The starting design is a 119-residue nanobody aimed at a DUF493 domain-containing protein from a Flavobacteriales bacterium.

Target: MDKYKGLKEKLSKQEFPCKYMFKFIITQAKLVELNPYFKDAQIKTKPSSKGTYISFTAVVIAVSADEIIERYKSLSHIEGLISL

Starting nanobody: QVQLAETGGGLVQPGGARTLSCAASESISSFVAMGWYRQAPGKPRELVAEININGYKIYGDSLKGRFTISRDNAANTVNLQMNNLAPEDTALYYCNAFSYLGDDYIDYWGQGTQVTVSS

Co-folded model of the target and the binder:
């Protein structure tokens, strides 16, 4: 079963290249695991008031739907990552 | 408005066990995460345990594996099993739930339940 089917359908209507926003919630401790995947992106972070979580926003210029899907696939091993 | 209600606090002897329960007024599956924080007199509030919507669990560093968080969707509760309690575990225990809406965190807190460990 393809967990990315719905996203693929949405992206099939998108013209490329385009700006694409990745948005995640993750623990502060695991943020270091996320950074290498977005080295060239415009990144914005916002910590929760209680300090447990950080929201991570990365805007990239995507050249294809496949690029976006592959980025999500490469992140799928990160425990505790919530895609928004 | 979201309401969180803690139960299960009270007096317990050292080495004892206790289960705290947090009931929510709306479905617990609607929150990004739910969990427990505690505050002892004169100390800052600290994370005890948290479980996110995907079932990933986080525990505070000082707990040494003695505490377990779980989610009960049928009862609509998040539960904290506390084992081998010690006087340093004496604190007011708060349920927390949070959502992320409109690029903002929205935190909901219960009123807290006291756990007192005495010899």

Residues are numbered sequentially along each chain, without an antibody numbering scheme. Every structure and change in binding described here is computed, and none is measured.

The nanobody sits across several target strands and the loop holding target K50. Its CDR3 runs along target residues 46 to 50 and reaches I25, while CDR2 covers target T27, E79, G80 and I82. Target Y53 lies where all three CDRs meet, and framework residues Y37 and W109 rest against target K50.

Each variant mutates the working design, meaning the best one so far, and is compared with it.

## Position 55

Binder G55, in CDR2, has no steady contact with the target. What does G55S do?

Prediction: The variant scores above the starting design and becomes the working design. Serine makes no steady contact either, but its neighbors adjust. Binder E50 moves its hydrogen bond from target Y53 to T52, binder N52 picks up one to target Y53, and binder Y56 reaches target T27. Serine is less flexible than glycine, so it may help by settling the loop.

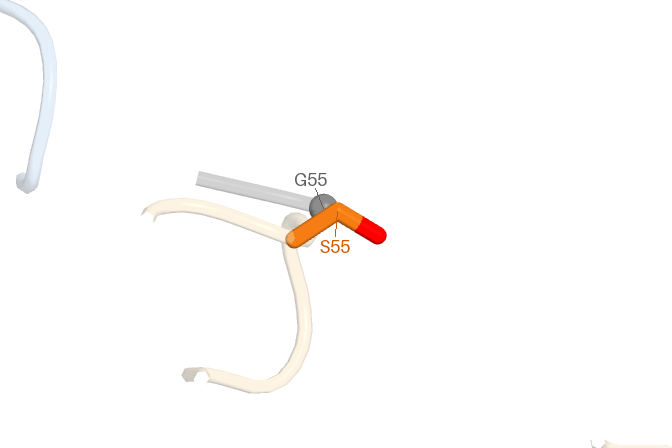
G55S, with no target residue close enough to draw; close-ups show the old side chain in gray, the new in orange and target residues in blue. These views use one predicted model apiece and draw its polar contacts as dashes; a bond that most other predictions lack is treated as absent in the text.

## Position 105

Binder Y105, in CDR3, lies along target K46, P47 and S48 and hydrogen bonds to the backbone at target K46 and S55. Can leucine take its place, in Y105L?

Prediction: It scores far below the working design, and no reliable binding pose emerges. Leucine is hydrophobic, but it probably lacks the flat face and hydrogen-bonding group that suit this stretch of backbone.

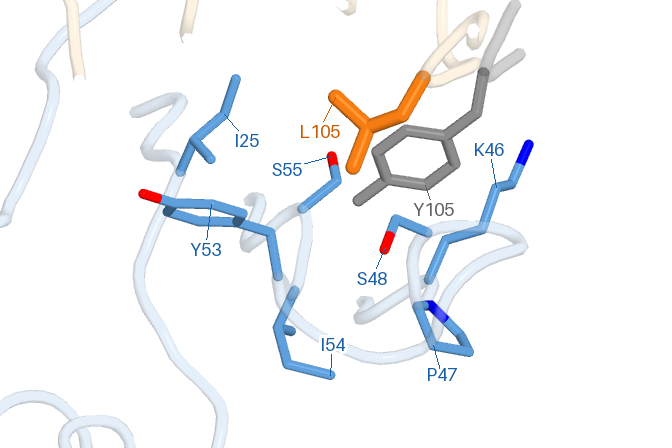
Y105L beside target I25, K46, P47, S48 and Y53.

## Position 50

Binder E50, in CDR2, hydrogen bonds to target T52 and rests against target Y53. How does E50Y fare?

Prediction: This one scores below the working design, with its placement on the target uncertain. A rigid ring may be too bulky for the spot where glutamate reaches the threonine.

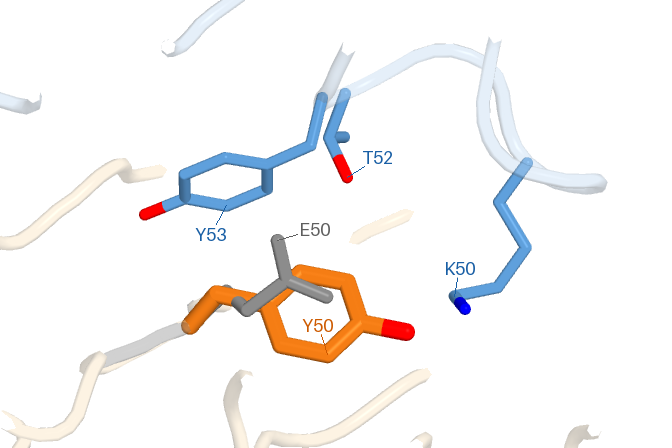
E50Y, overlaid on the earlier design's pose, near target K50, T52 and Y53.

## Position 103

Binder D103, in CDR3, forms salt bridges with target K23 and K44, plus a backbone hydrogen bond to target K46. What happens with the neutral amide of D103Q?

Prediction: The variant scores below the working design and has no dependable pose. Glutamine removes the charge, adds length and may alter the loop's preferred shape. This result cannot separate those effects.

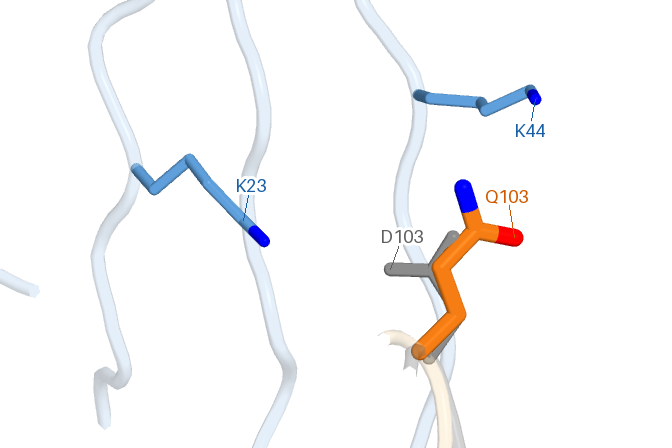
D103Q with target K23 and K44.

## Position 100

Binder Y100, also in CDR3, touches target I25, S55 and L84, and hydrogen bonds to that serine. Y100S keeps a hydroxyl and drops the ring. Is that enough?

Prediction: It scores far below the working design, and the model cannot place it with confidence. Serine is presumably too small to cover the hydrophobic patch around target I25.

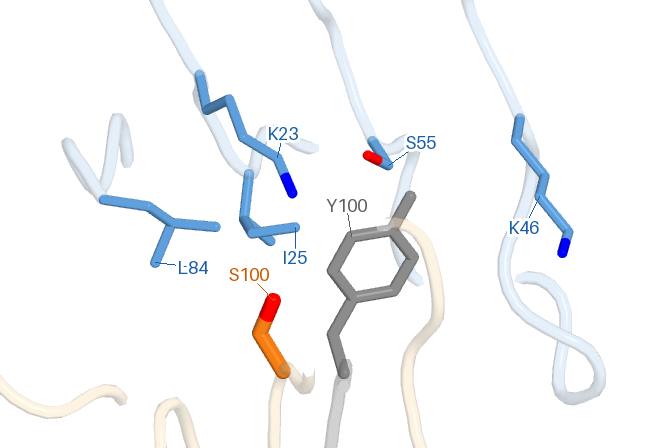
Y100S near target I25, S55 and L84.

## Position 103, with tyrosine

D103Y puts a large aromatic residue where the binder's aspartate pairs with target K23 and K44. How does a ring do beside these lysines?

Prediction: The variant scores far below the working design, without a trustworthy pose. Tyrosine fares worse than glutamine, which suggests that bulk is a problem at this point in the loop.

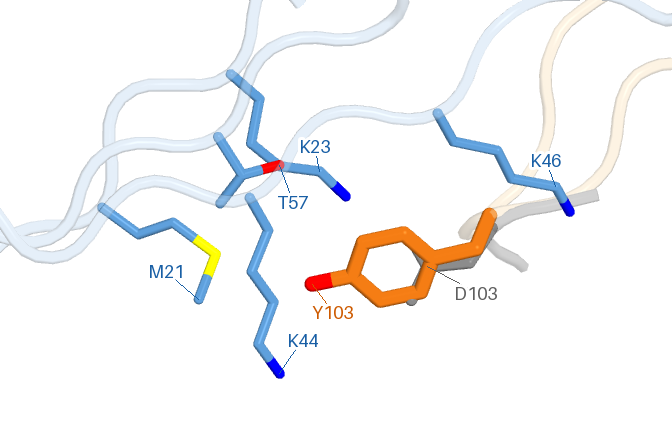
D103Y among target M21, K23, K44, K46 and T57.

## Positions 56 and 103

Y56F+D103T removes the hydroxyl from binder Y56, which lies on target T27, E79 and G80. It also puts threonine in place of the aspartate facing target K23 and K44. What comes of the pair?

Prediction: Together they score far below the working design, and the pose is unresolved. Branched threonine may suit the loop poorly, or the hydroxyl may matter. Neither mutation is tested alone, so the cause stays open.

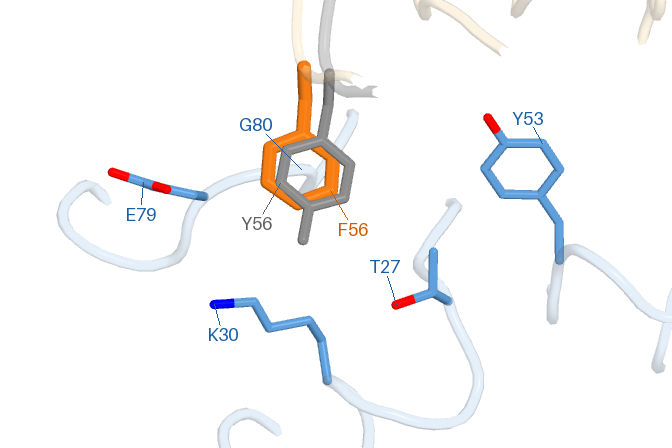
The Y56F mutation near target T27, E79 and G80.

## Positions 98 and 100

Binder F98 leans on target Y53, and binder Y100 covers target I25, S55 and L84. Can leucines do both jobs, in F98L+Y100L?

Prediction: This variant scores far below the working design, with no convincing placement. Hydrophobicity alone seems insufficient, perhaps because flat rings cover the strands better. Either mutation could account for the loss.

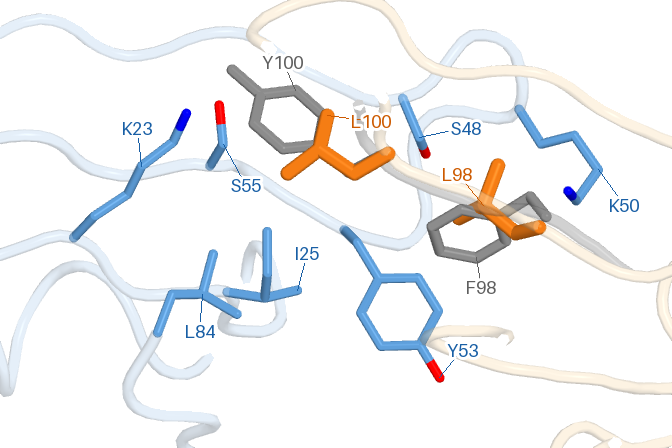
F98L and Y100L near target I25, Y53, S55 and L84.

## Position 50, with phenylalanine

E50F offers a wholly nonpolar ring where the binder's glutamate hydrogen bonds to target T52 and touches target Y53. How does it compare?

Prediction: It scores far below the working design and yields no reliable pose. Phenylalanine brings tyrosine's bulk without its hydroxyl, so its larger loss fits a site that prefers a polar partner for target T52.

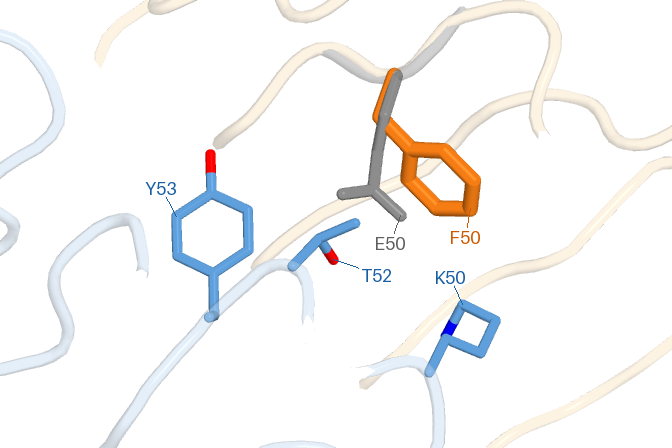
E50F, overlaid on the earlier pose, beside target K50, T52 and Y53.

## Positions 96 and 107

In CDR3, binder N96 touches and hydrogen bonds to target K50. Binder D107 forms a salt bridge with that lysine and a hydrogen bond to target S49. What does N96K+D107Y do here?

Prediction: The pair scores far below the working design, and its position on the target is unclear. Removing a negative charge while adding a positive one probably makes a poor home for target K50, though the separate effects are unknown.

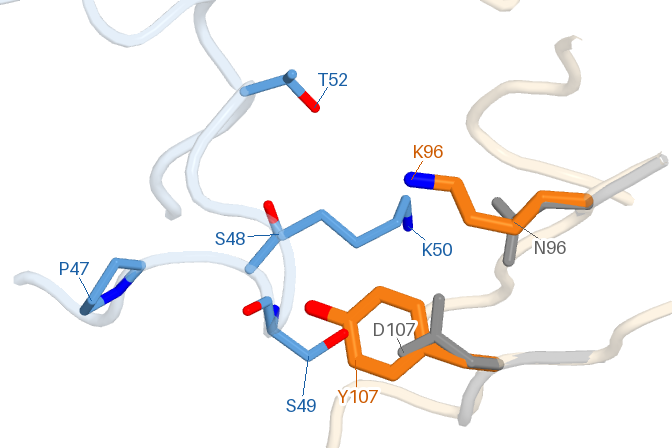
N96K and D107Y, overlaid on the earlier pose, near target S48, S49 and K50.

## Positions 53 and 103

I53V+D103G trims two binder side chains. I53, in CDR2, touches target I82, while D103 has its salt bridges to target K23 and K44. What is the effect?

Prediction: The variant scores above the working design, and both mutations are carried forward. Valine still touches target I82, and binder E50 now sits snugly against target T52. Glycine gives up the salt bridges but keeps the backbone hydrogen bond to target K46.

Those salt bridges are therefore dispensable in this combination. Aspartate and glycine both suit tight turns, so loop shape may explain why glutamine and tyrosine do poorly here. Neither new mutation can be credited on its own.

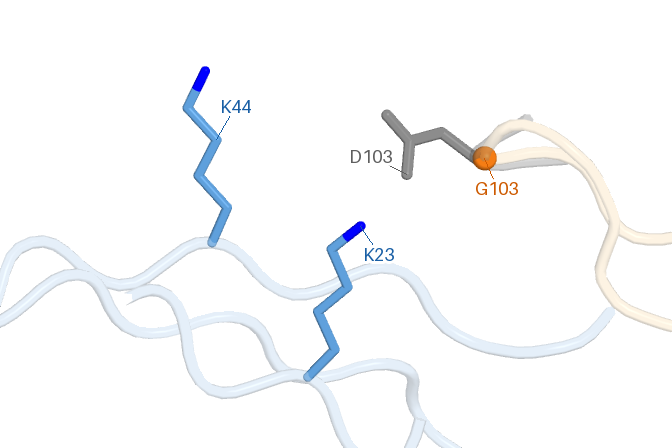
The D103G mutation with target K23 and K44.

## Position 56

Y56L replaces the binder ring that spans target T27, E79 and G80. Will an aliphatic side chain serve?

Prediction: It scores far below the working design, with no settled pose. A target glycine leaves its backbone exposed, and tyrosine probably lies against that surface better than leucine can. The hydroxyl may contribute too.

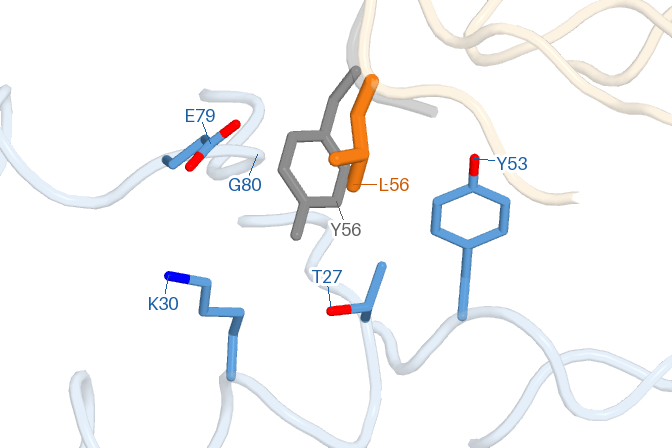
Y56L near target T27, K30, E79 and G80.

## Positions 50 and 56

E50K+Y56V reverses the charge of the binder residue bonded to target T52 and shrinks the one over target T27, E79 and G80. How do they fare together?

Prediction: They score far below the working design, and the complex cannot be modelled with confidence. Lysine cannot accept a hydrogen bond as glutamate does, and valine covers little surface. Both are plausible causes.

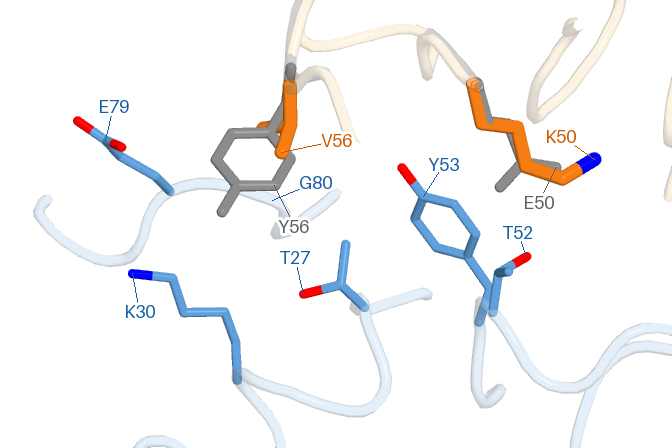
E50K and Y56V, overlaid on the earlier pose, near target T27, T52, E79 and G80.

## Position 105, with glutamine

Binder Y105 both lies along target K46 to S48 and hydrogen bonds to the target backbone. Can a flexible polar side chain stand in, as Y105Q?

Prediction: The variant scores far below the working design. Glutamine shifts toward target S48 and S49, hydrogen bonding to the latter, and leaves K46 and P47. Binder Y100 also loses contact with target S55, and binder N52 loses its hydrogen bond to target Y53. As with leucine, the missing ring is the likely problem, and new hydrogen bonds do not compensate.

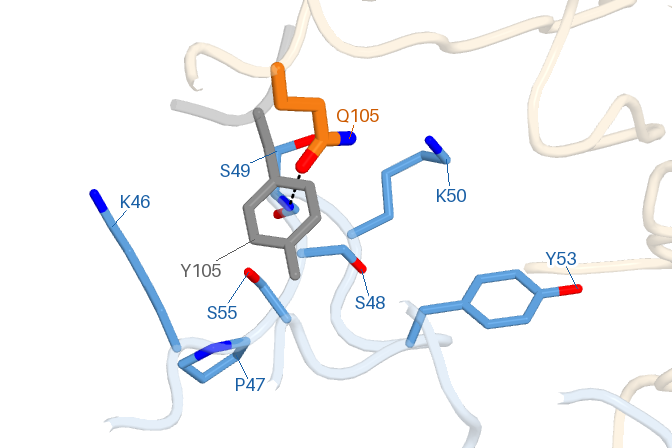
Y105Q beside target K46, P47, S48 and S49.

## Position 100, with phenylalanine

In the working design, binder Y100 touches target I25 and S55 and hydrogen bonds to the serine. What happens when Y100F removes just the hydroxyl?

Prediction: It scores about level with the working design, which keeps its tyrosine. Phenylalanine loses the hydrogen bond but covers target I25, S55 and L84. Set beside the serine result, this suggests that the ring does most of the work.

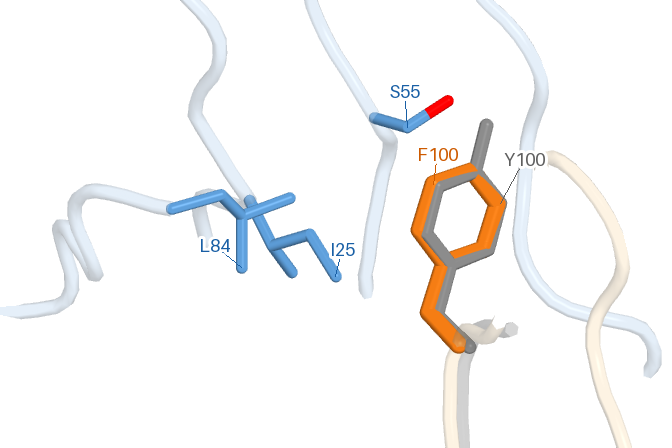
Y100F with target I25, S55 and L84.

## Positions 32 and 52

Binder V32, in CDR1, touches target I25. Binder N52 sits against target Y53 and I82, hydrogen bonding to the tyrosine. What does V32G+N52R bring?

Prediction: This pair scores far below the working design and finds no dependable pose. Glycine removes a hydrophobic contact, and arginine may crowd the space that asparagine fits. The blame cannot be divided between them.

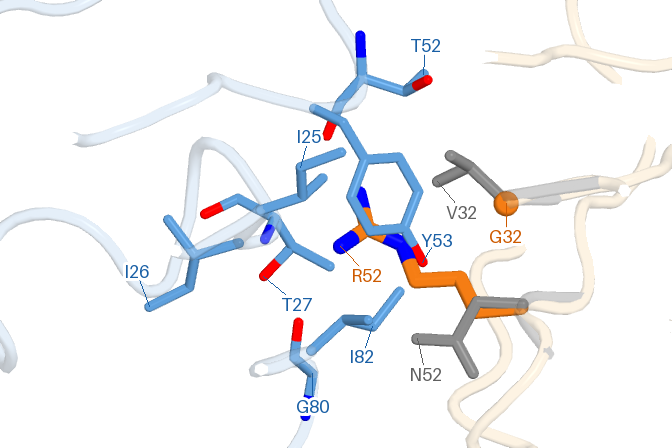
V32G and N52R, overlaid on the earlier pose, near target I25, Y53 and I82.

## Position 105, with tryptophan

Y105W enlarges the binder ring that lies on target K46, P47 and S48 and hydrogen bonds to the backbone. How does the target take it?

Prediction: The variant scores above the working design and replaces it. Tryptophan keeps those packing contacts, extends to target I25, Y53, I54 and S55, and hydrogen bonds to the backbone at target K46 and P47. Binder V32 moves from target I25 to Y53, which binder A33 now touches as well. The broader ring probably fills this site more fully, consistent with the losses for leucine and glutamine.

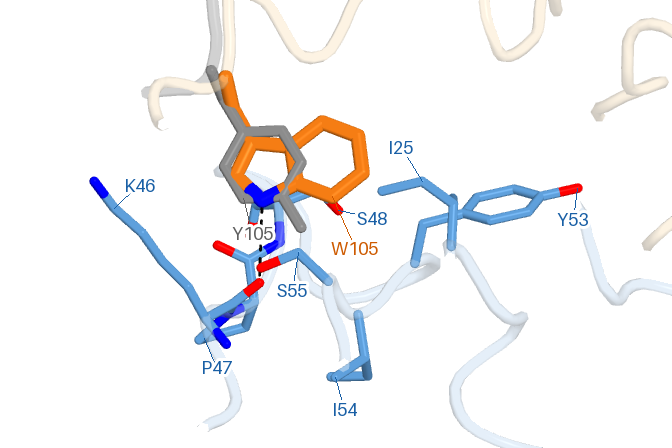
Y105W among target I25, K46, P47, S48, Y53, I54 and S55.

## The final design

The best design overall carries I53V+G55S+D103G+Y105W. In predicted binding it scores far above the start, although its modelled interface is only moderately confident.

Final nanobody: QVQLAETGGGLVQPGGARTLSCAASESISSFVAMGWYRQAPGKPRELVAEINVNSYKIYGDSLKGRFTISRDNAANTVNLQMNNLAPEDTALYYCNAFSYLGGDWIDYWGQGTQVTVSS

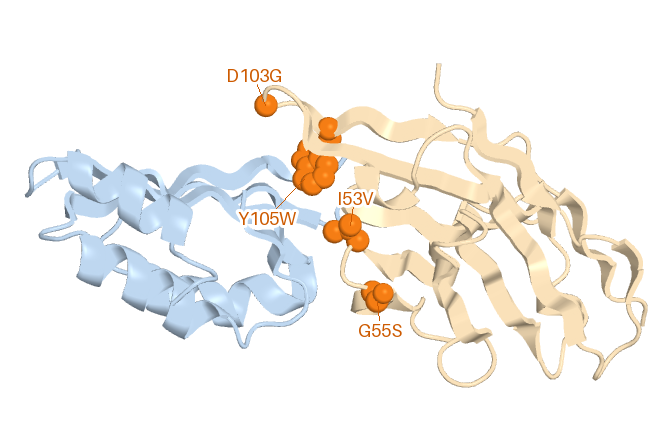
The final complex, with the target in pale blue, the binder in pale orange and the side chains that differ from the start as orange spheres.

## What this target wants

Above all, the predictions favor aromatic rings. Binder position 105 does best with tryptophan, reaching from target K46 and P47 across to I25 and Y53. Position 100 takes tyrosine or phenylalanine over target I25 and S55, and position 56 favors tyrosine over target T27, E79 and G80. Small, aliphatic or flexible replacements are best avoided at these sites.

The modelled polar contacts favor keeping binder E50 for target T52, where rings do poorly. Binder N96 and D107 at target K50, and N52 and F98 at target Y53, also look worth keeping, though they are only tested in paired mutations.

In the loops, the predictions favor serine at binder 55, and glycine at 103 together with valine at 53. Avoid bulk at 103, where keeping the backbone contact with target K46 appears to be enough, even without the salt bridges.